Shaping a minibinder against a DjlA domain protein

A single tryptophan sits among tyrosines, leucines and charged side chains at a largely helical site on the target, a bacterial co-chaperone DjlA N-terminal domain-containing protein. The binder is a two-helix miniprotein of 63 residues.

Target: MYALRLEPEFINNLTPEGRRWLARAVVNMINIDGKLDPNEMPYMHDAVILIDEMERTELLENAQKRKYMDLPNLTTDRKYVGELLYYFASIVAADSKISPSEVEFLKALGAKLGLPEQAVQDALDWTTKYLELQKIRLDSEIELANISPLYQTVESKLHEIDAQRK

Starting binder: QLDKAKKRFITRLLEFNIRKFKEMIELLDEEDDDDDDDDPKIRAIKRKLRKMIELLEDIIEAQ

Predicted structure:
């Protein structure tokens, strides 16, 4: 499933505290359902490069052991809280399903960002519309795959790429 | 600030989908050499994909 990745310019504008906060939030997101493999997710790679090497061991250990990291209120990087919110919203929408656990994660995240509940609800409303688009795309990909033996769905292509990374 | 972030991420996601729909159309055009003419199923899929592209472009423009 494709989702947007963090841009280097955005990362470079975060303070070290903001980068640590973001890395912890990514670990907590990955651990929501317990069904994501932290070693195969591009978001985990993004989280690892946000912090220095001495903190990476704890980050990776908590991801692999399915332990939530402590996520404090973010008091720095206030001009980026909207971008942080929509980054996570776009990730939870990327697989065209949004679970009740993902909804609760976004609500808790918004509170840690100091955002009103309406801001989180607006992001959820947007992800609902995006899920509708995703369904139409997936249905069209299945239809195309039935007509053309050369076509690979986005999901099949991503699995093939991940399998070759060794 | 929230509106900017929303527009930026929405635009990126919609542009990704537009690119994928265009790739689907290009694949269908390559397999539709002139001997198959216009298989009605292929025509219907292309029309659906073009309509989706237009819809997504309209959403981006309306932001």

Nothing here is measured: every structure, and every verdict on binding, is a computed prediction. Each candidate mutates the running best, initially the starting binder, and is compared with it.

Q: Binder Lys20, in the first helix, lies against target Val154. True or false: Lys20→Asp is predicted to outperform the running best?

A: False, it underperforms, with no reliable pose. Aspartate probably lacks the reach to pack here, and it brings negative charge to an acidic neighborhood.

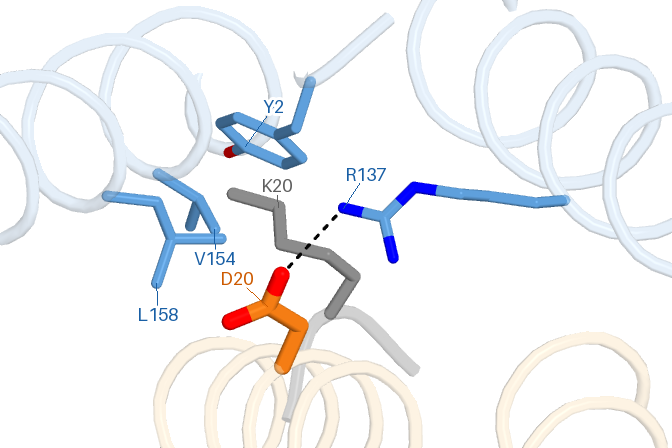
Lys20→Asp near target Arg137, Val154 and Leu158, with the old side chain gray, the new one orange and target residues blue. In every panel, a dashed line is a polar contact in that particular model; only those that persist from model to model count as bonds in the text.

Q: Binder Phe9 nestles among target Leu4, Glu83, Tyr86 and Tyr87, while binder Phe16 meets target Tyr2 and Val154. Any predicted benefit from Phe9→Leu/Phe16→Val?

A: None, the pair is a liability, and its placement is uncertain. Smaller side chains may leave gaps, but neither mutation can be blamed individually.

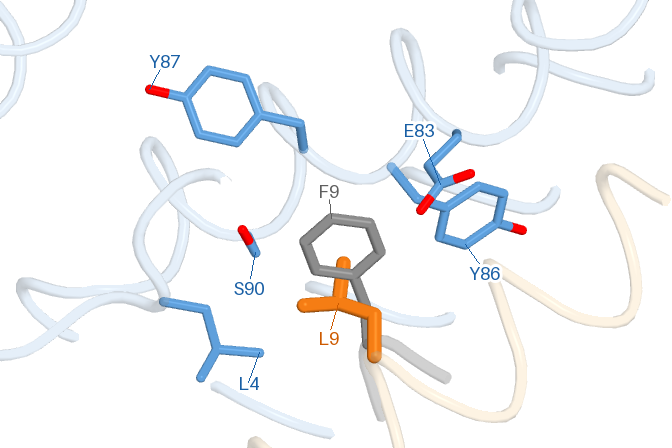
Phe9→Leu, overlaid on the earlier pose, with target Leu4, Glu83, Tyr86 and Tyr87.

Q: Binder Leu49, in the second helix, grazes target Ser140. Is Leu49→Tyr modelled as a stronger or weaker binder?

A: Neither, it is about equivalent, so leucine stays. Tyrosine rests on Ser140 and hydrogen-bonds to its backbone, without evident gain.

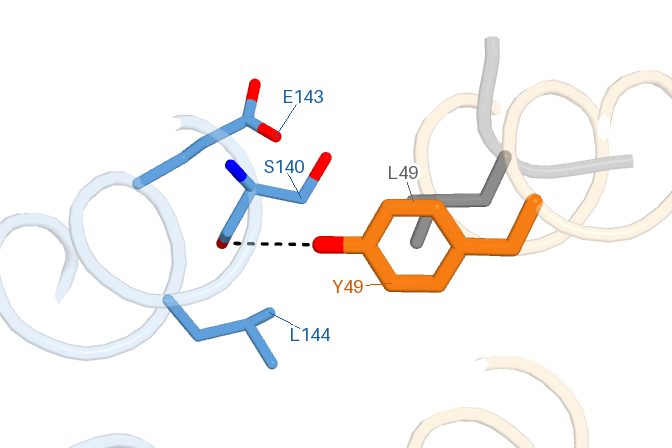
Leu49→Tyr beside target Ser140, Glu143 and Leu144.

Q: Binder Leu13 contacts target Leu4, Trp126 and Tyr130, and binder Lys48 forms a salt bridge with target Glu143. True or false: Leu13→Phe/Lys48→Ile should outperform the running best?

A: True, by prediction, and both mutations are kept. The pose shifts, with Phe13 against target Tyr2, Tyr130, Leu133 and Gln134, and Ile48 against target Glu143 and Leu144. Broader nonpolar packing plausibly outweighs the lost salt bridge, though the credit cannot be divided.

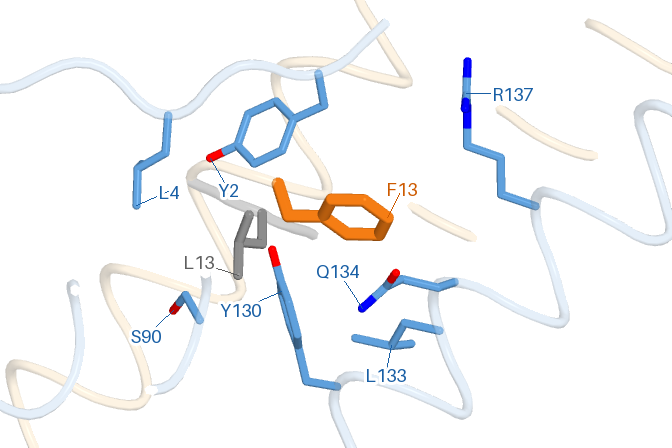
Leu13→Phe among target Tyr2, Tyr130, Leu133 and Gln134.

Q: Binder Phe21 now only brushes target Arg137 and Glu141. Any computed benefit from Phe21→Tyr?

A: Yes, and it joins the running best. Tyr21 hydrogen-bonds to Glu141, so the added hydroxyl likely gives an underused ring a polar partner.

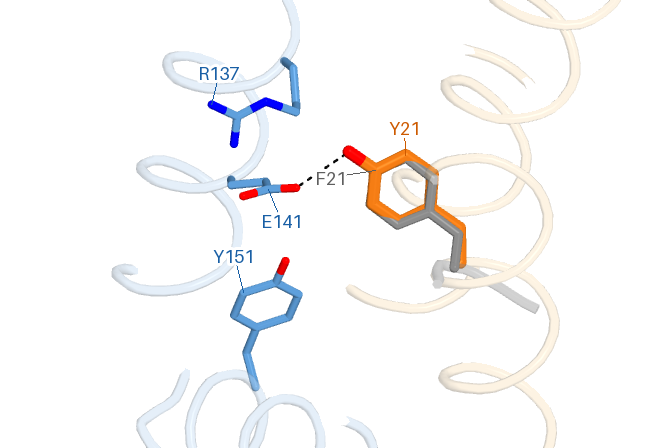
Phe21→Tyr with target Arg137, Glu141 and Tyr151.

Q: Binder Phe9 now also touches target Trp126, and binder Asn17 sits at the fringe of target Arg137 and Glu141. Is Phe9→Arg/Asn17→Met predicted to bind more strongly or more weakly?

A: Much more weakly. Arg9 keeps most of the ring's neighbors but loses target Glu83, Met17 leans on Arg137, and binder Lys6 loses its backbone hydrogen bond to Trp126. Charge in an aromatic pocket may be costly, but this pair cannot establish that.

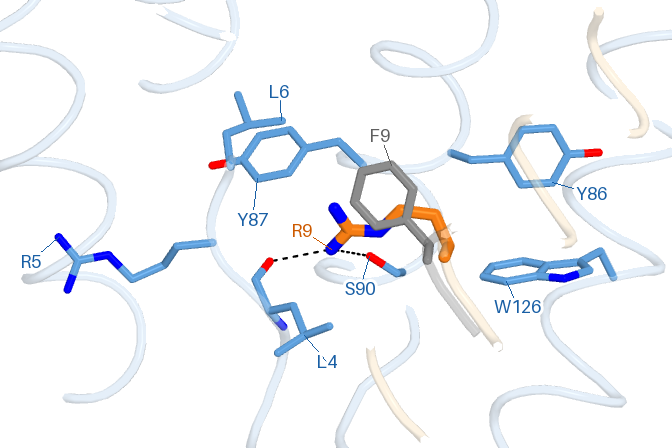
Phe9→Arg among target Leu4, Tyr86, Tyr87 and Trp126.

Q: Binder Lys6 lies along target Tyr86 and Trp126, with that backbone hydrogen bond intact. True or false: Lys6→Gly is expected to outperform the running best?

A: False, it is predicted to fall far behind. Glycine scarcely reaches Tyr86 and loses Trp126, and the salt bridge from binder Arg8 to target Glu83 disappears. Lysine's long stem probably covers the rings, and glycine may also loosen the helix.

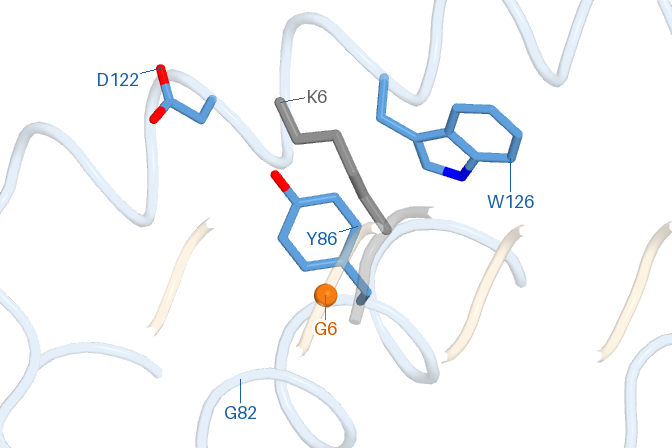
Lys6→Gly beside target Tyr86 and Trp126.

Q: Binder Asn17 makes only glancing contact with target Arg137 and Glu141. Any predicted benefit from Asn17→Met alone?

A: None, it is a liability. Methionine packs against Arg137, but binder Lys20 ends up near that same positive charge. Repulsion, or a greasy group in polar surroundings, could explain the loss.

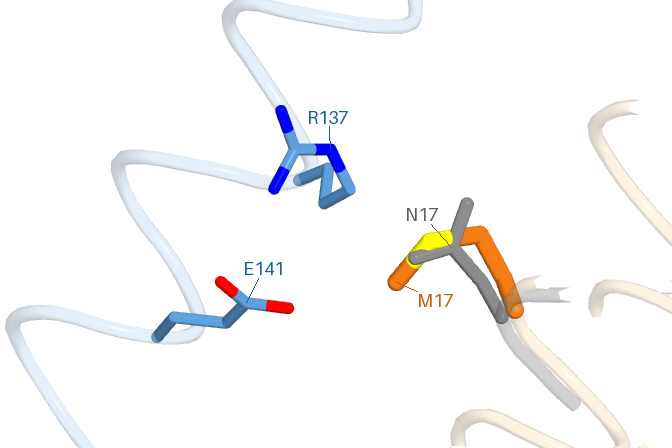
Asn17→Met with target Arg137 and Glu141.

Q: Binder Lys41, in the second helix, rests on target Ile147 and Ser148. Does the model make Lys41→Gln a stronger or weaker binder?

A: Neither, they roughly tie, and lysine stays. Glutamine keeps those contacts and hydrogen-bonds to the backbone of Ile147, suggesting that the charge matters little here.

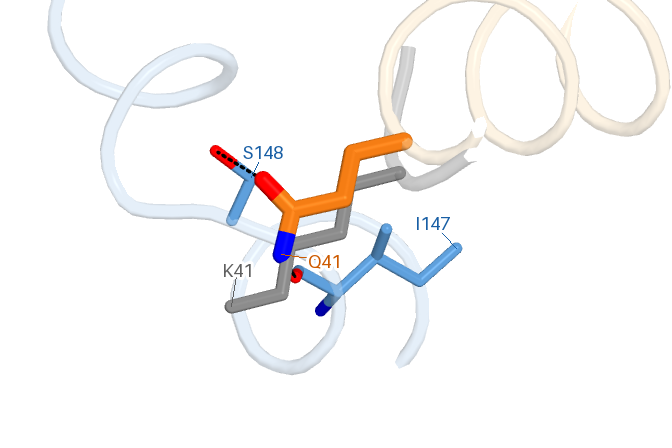
Lys41→Gln beside target Ile147 and Ser148.

Q: Binder Phe9 fills the pocket of target Leu4, Glu83, Tyr86, Tyr87 and Trp126. True or false: Phe9→Arg alone is predicted to outperform the running best?

A: False, it underperforms badly and finds no dependable pose. In this background, arginine apparently cannot replace the ring's packing.

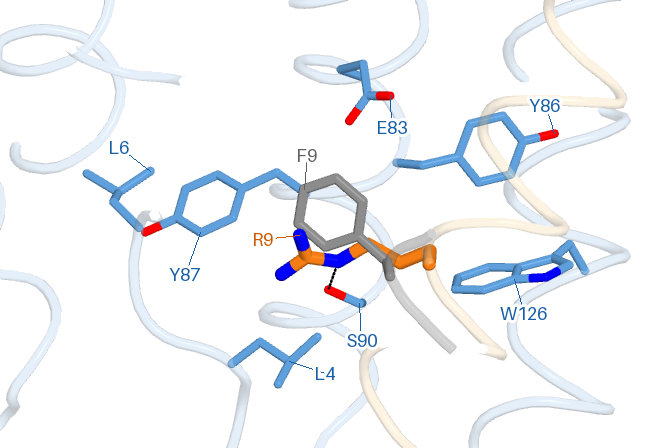
Phe9→Arg with target Leu4, Glu83, Tyr86, Tyr87 and Trp126.

Q: Binder Lys20 now forms salt bridges with target Glu141 and Glu155 and touches target Leu158. Any modelled benefit from Lys20→Arg?

A: None, it does harm. Arginine retains Leu158 but trades both glutamates for target Asp162. With aspartate also unfavorable earlier, this position seems to need lysine's particular shape as well as its charge.

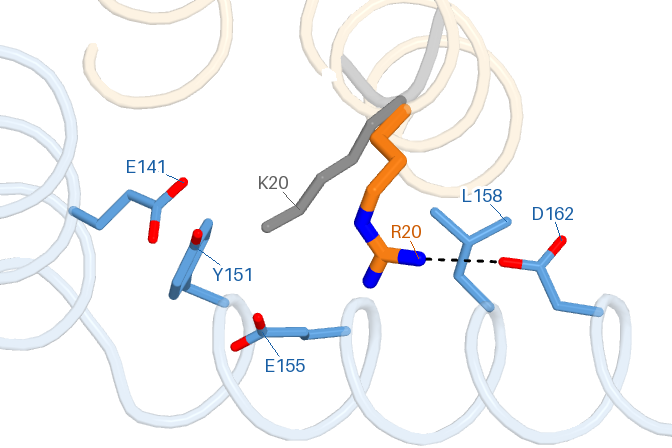
Lys20→Arg among target Glu141, Glu155, Leu158 and Asp162.

Q: Binder Leu27 sits on target Val154, Leu158 and Ile161. Is Leu27→Ile a stronger or weaker binder by prediction?

A: A weaker one. Isoleucine exchanges Ile161 for target Lys157. Branching nearer the backbone may fit this nonpolar strip less well.

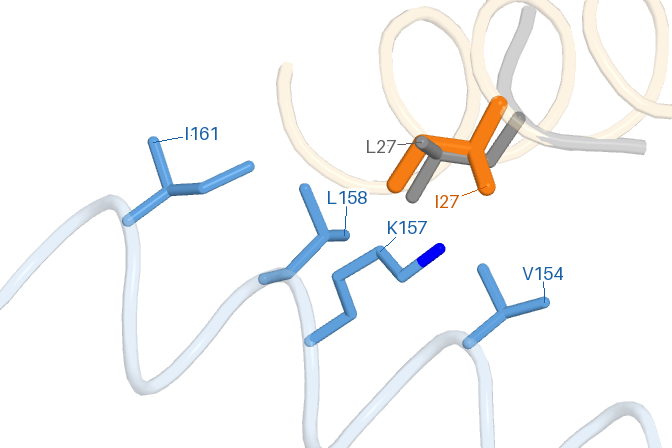
Leu27→Ile with target Val154, Lys157, Leu158 and Ile161.

Q: Binder Phe9 occupies its aromatic pocket, and binder Met52 contacts target Ser140. True or false: Phe9→Arg/Met52→Leu is computed to outperform the running best?

A: False, it does far worse, with no trustworthy pose. Arg9 alone does likewise, so this reveals little about Leu52 except that it offers no rescue.

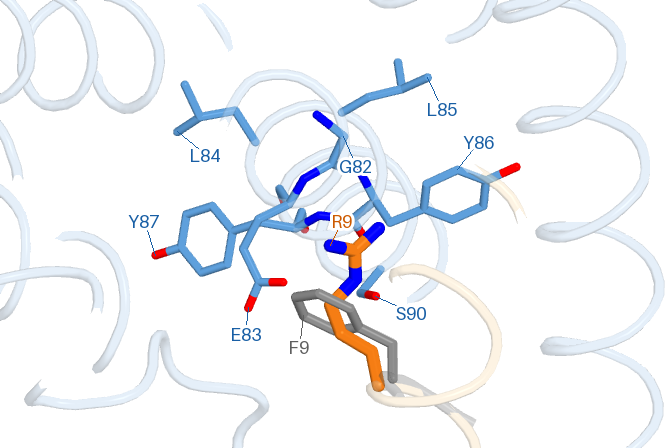
Phe9→Arg, overlaid on the earlier pose, near target Glu83, Tyr86, Tyr87 and Ser90.

Q: Binder Phe9 holds the same pocket, while binder Leu56, in the second helix, has no consistent target contact. Any predicted benefit from Phe9→Arg/Leu56→Phe?

A: Yes, and both mutations carry forward. Arg9 packs among target Leu4, Tyr86, Tyr87 and Trp126, now hydrogen-bonding to target Ser90 and the Leu4 backbone. Phe56 is all that separates this from the much poorer Arg9 single mutant, yet it merely skims target Arg137, so its contacts do not explain the reversal. It may adjust the binder's helices so that arginine can satisfy its polar groups.

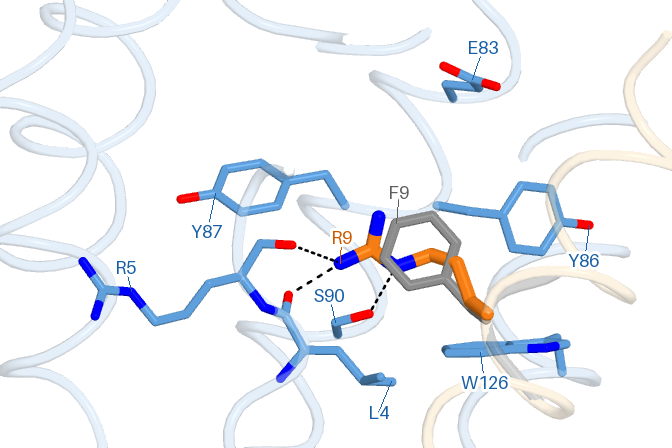
Phe9→Arg with target Leu4, Tyr86, Tyr87, Ser90 and Trp126.

Q: Binder Phe13 spans target Tyr2, Tyr130, Leu133, Gln134 and Arg137, and binder Phe56 grazes Arg137. Is Phe13→Ala/Phe56→Leu expected to bind more strongly or more weakly?

A: Far more weakly in the model, with no settled pose. Alanine probably leaves a cavity, but the candidate also restores the unfavorable pairing of Arg9 with Leu56, so either mutation could be responsible.

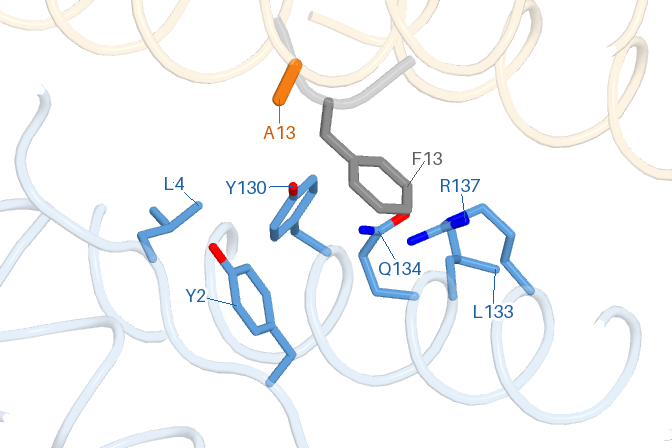
Phe13→Ala among target Tyr2, Tyr130, Leu133, Gln134 and Arg137.

Q: Binder Ile10 touches target Trp126, Tyr130 and Leu133. True or false: Ile10→Met is predicted to outperform the running best?

A: True, and it is kept. Methionine holds those contacts and reaches target Lys129, while binder Phe13 gains target Leu4. A longer, flexible side chain likely follows this surface better.

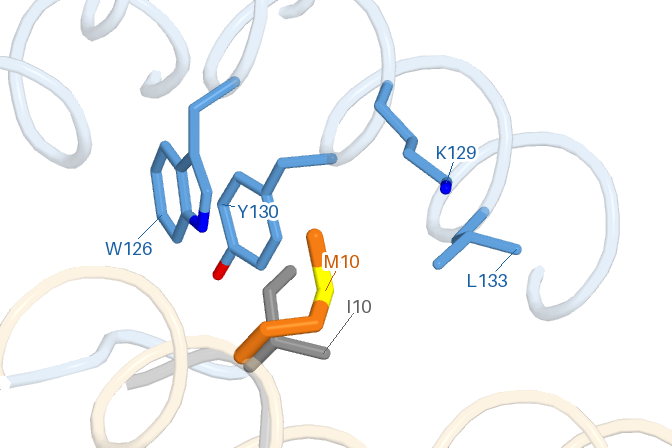
Ile10→Met with target Trp126, Lys129, Tyr130 and Leu133.

The best design overall carries Phe9→Arg/Ile10→Met/Leu13→Phe/Phe21→Tyr/Lys48→Ile/Leu56→Phe. It is predicted to bind far better than the starting binder, with a confidently modelled interface.

Final binder: QLDKAKKRRMTRFLEFNIRKYKEMIELLDEEDDDDDDDDPKIRAIKRILRKMIELFEDIIEAQ

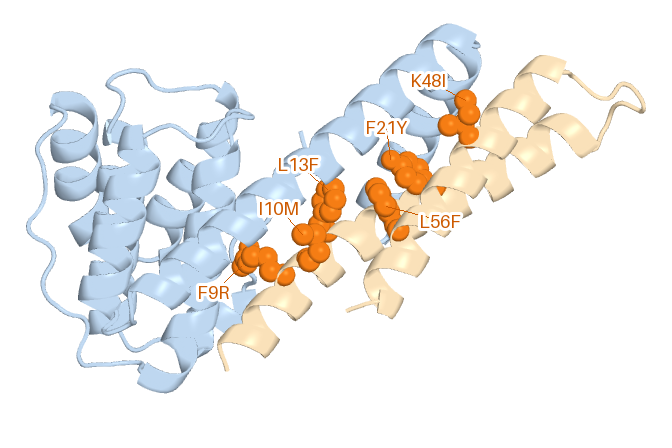
The whole final complex, with the target pale blue, the binder pale orange and side chains that differ from the start as orange spheres.

The predictions favor a first helix that covers the target's aromatic patch with long or bulky side chains: binder Lys6 over target Tyr86 and Trp126, binder Met10 along target Trp126 to Leu133, and binder Phe13 by target Tyr2 and Tyr130. Binder position 9 suits phenylalanine, with arginine favored only alongside Phe56. Further along, they favor binder Tyr21 hydrogen-bonding to target Glu141, binder Lys20 pairing with target Glu141 and Glu155, and binder Leu27 on the strip from target Val154 to Ile161. On the second helix, binder Ile48 meets target Leu144, though its value, like that of Phe13, is never tested alone.

The predictions discourage shrinking the side chains on the aromatic patch, methionine at binder position 17, aspartate or arginine at 20, and isoleucine at 27. They give no clear reward for the added hydrogen bonds at binder positions 41 and 49.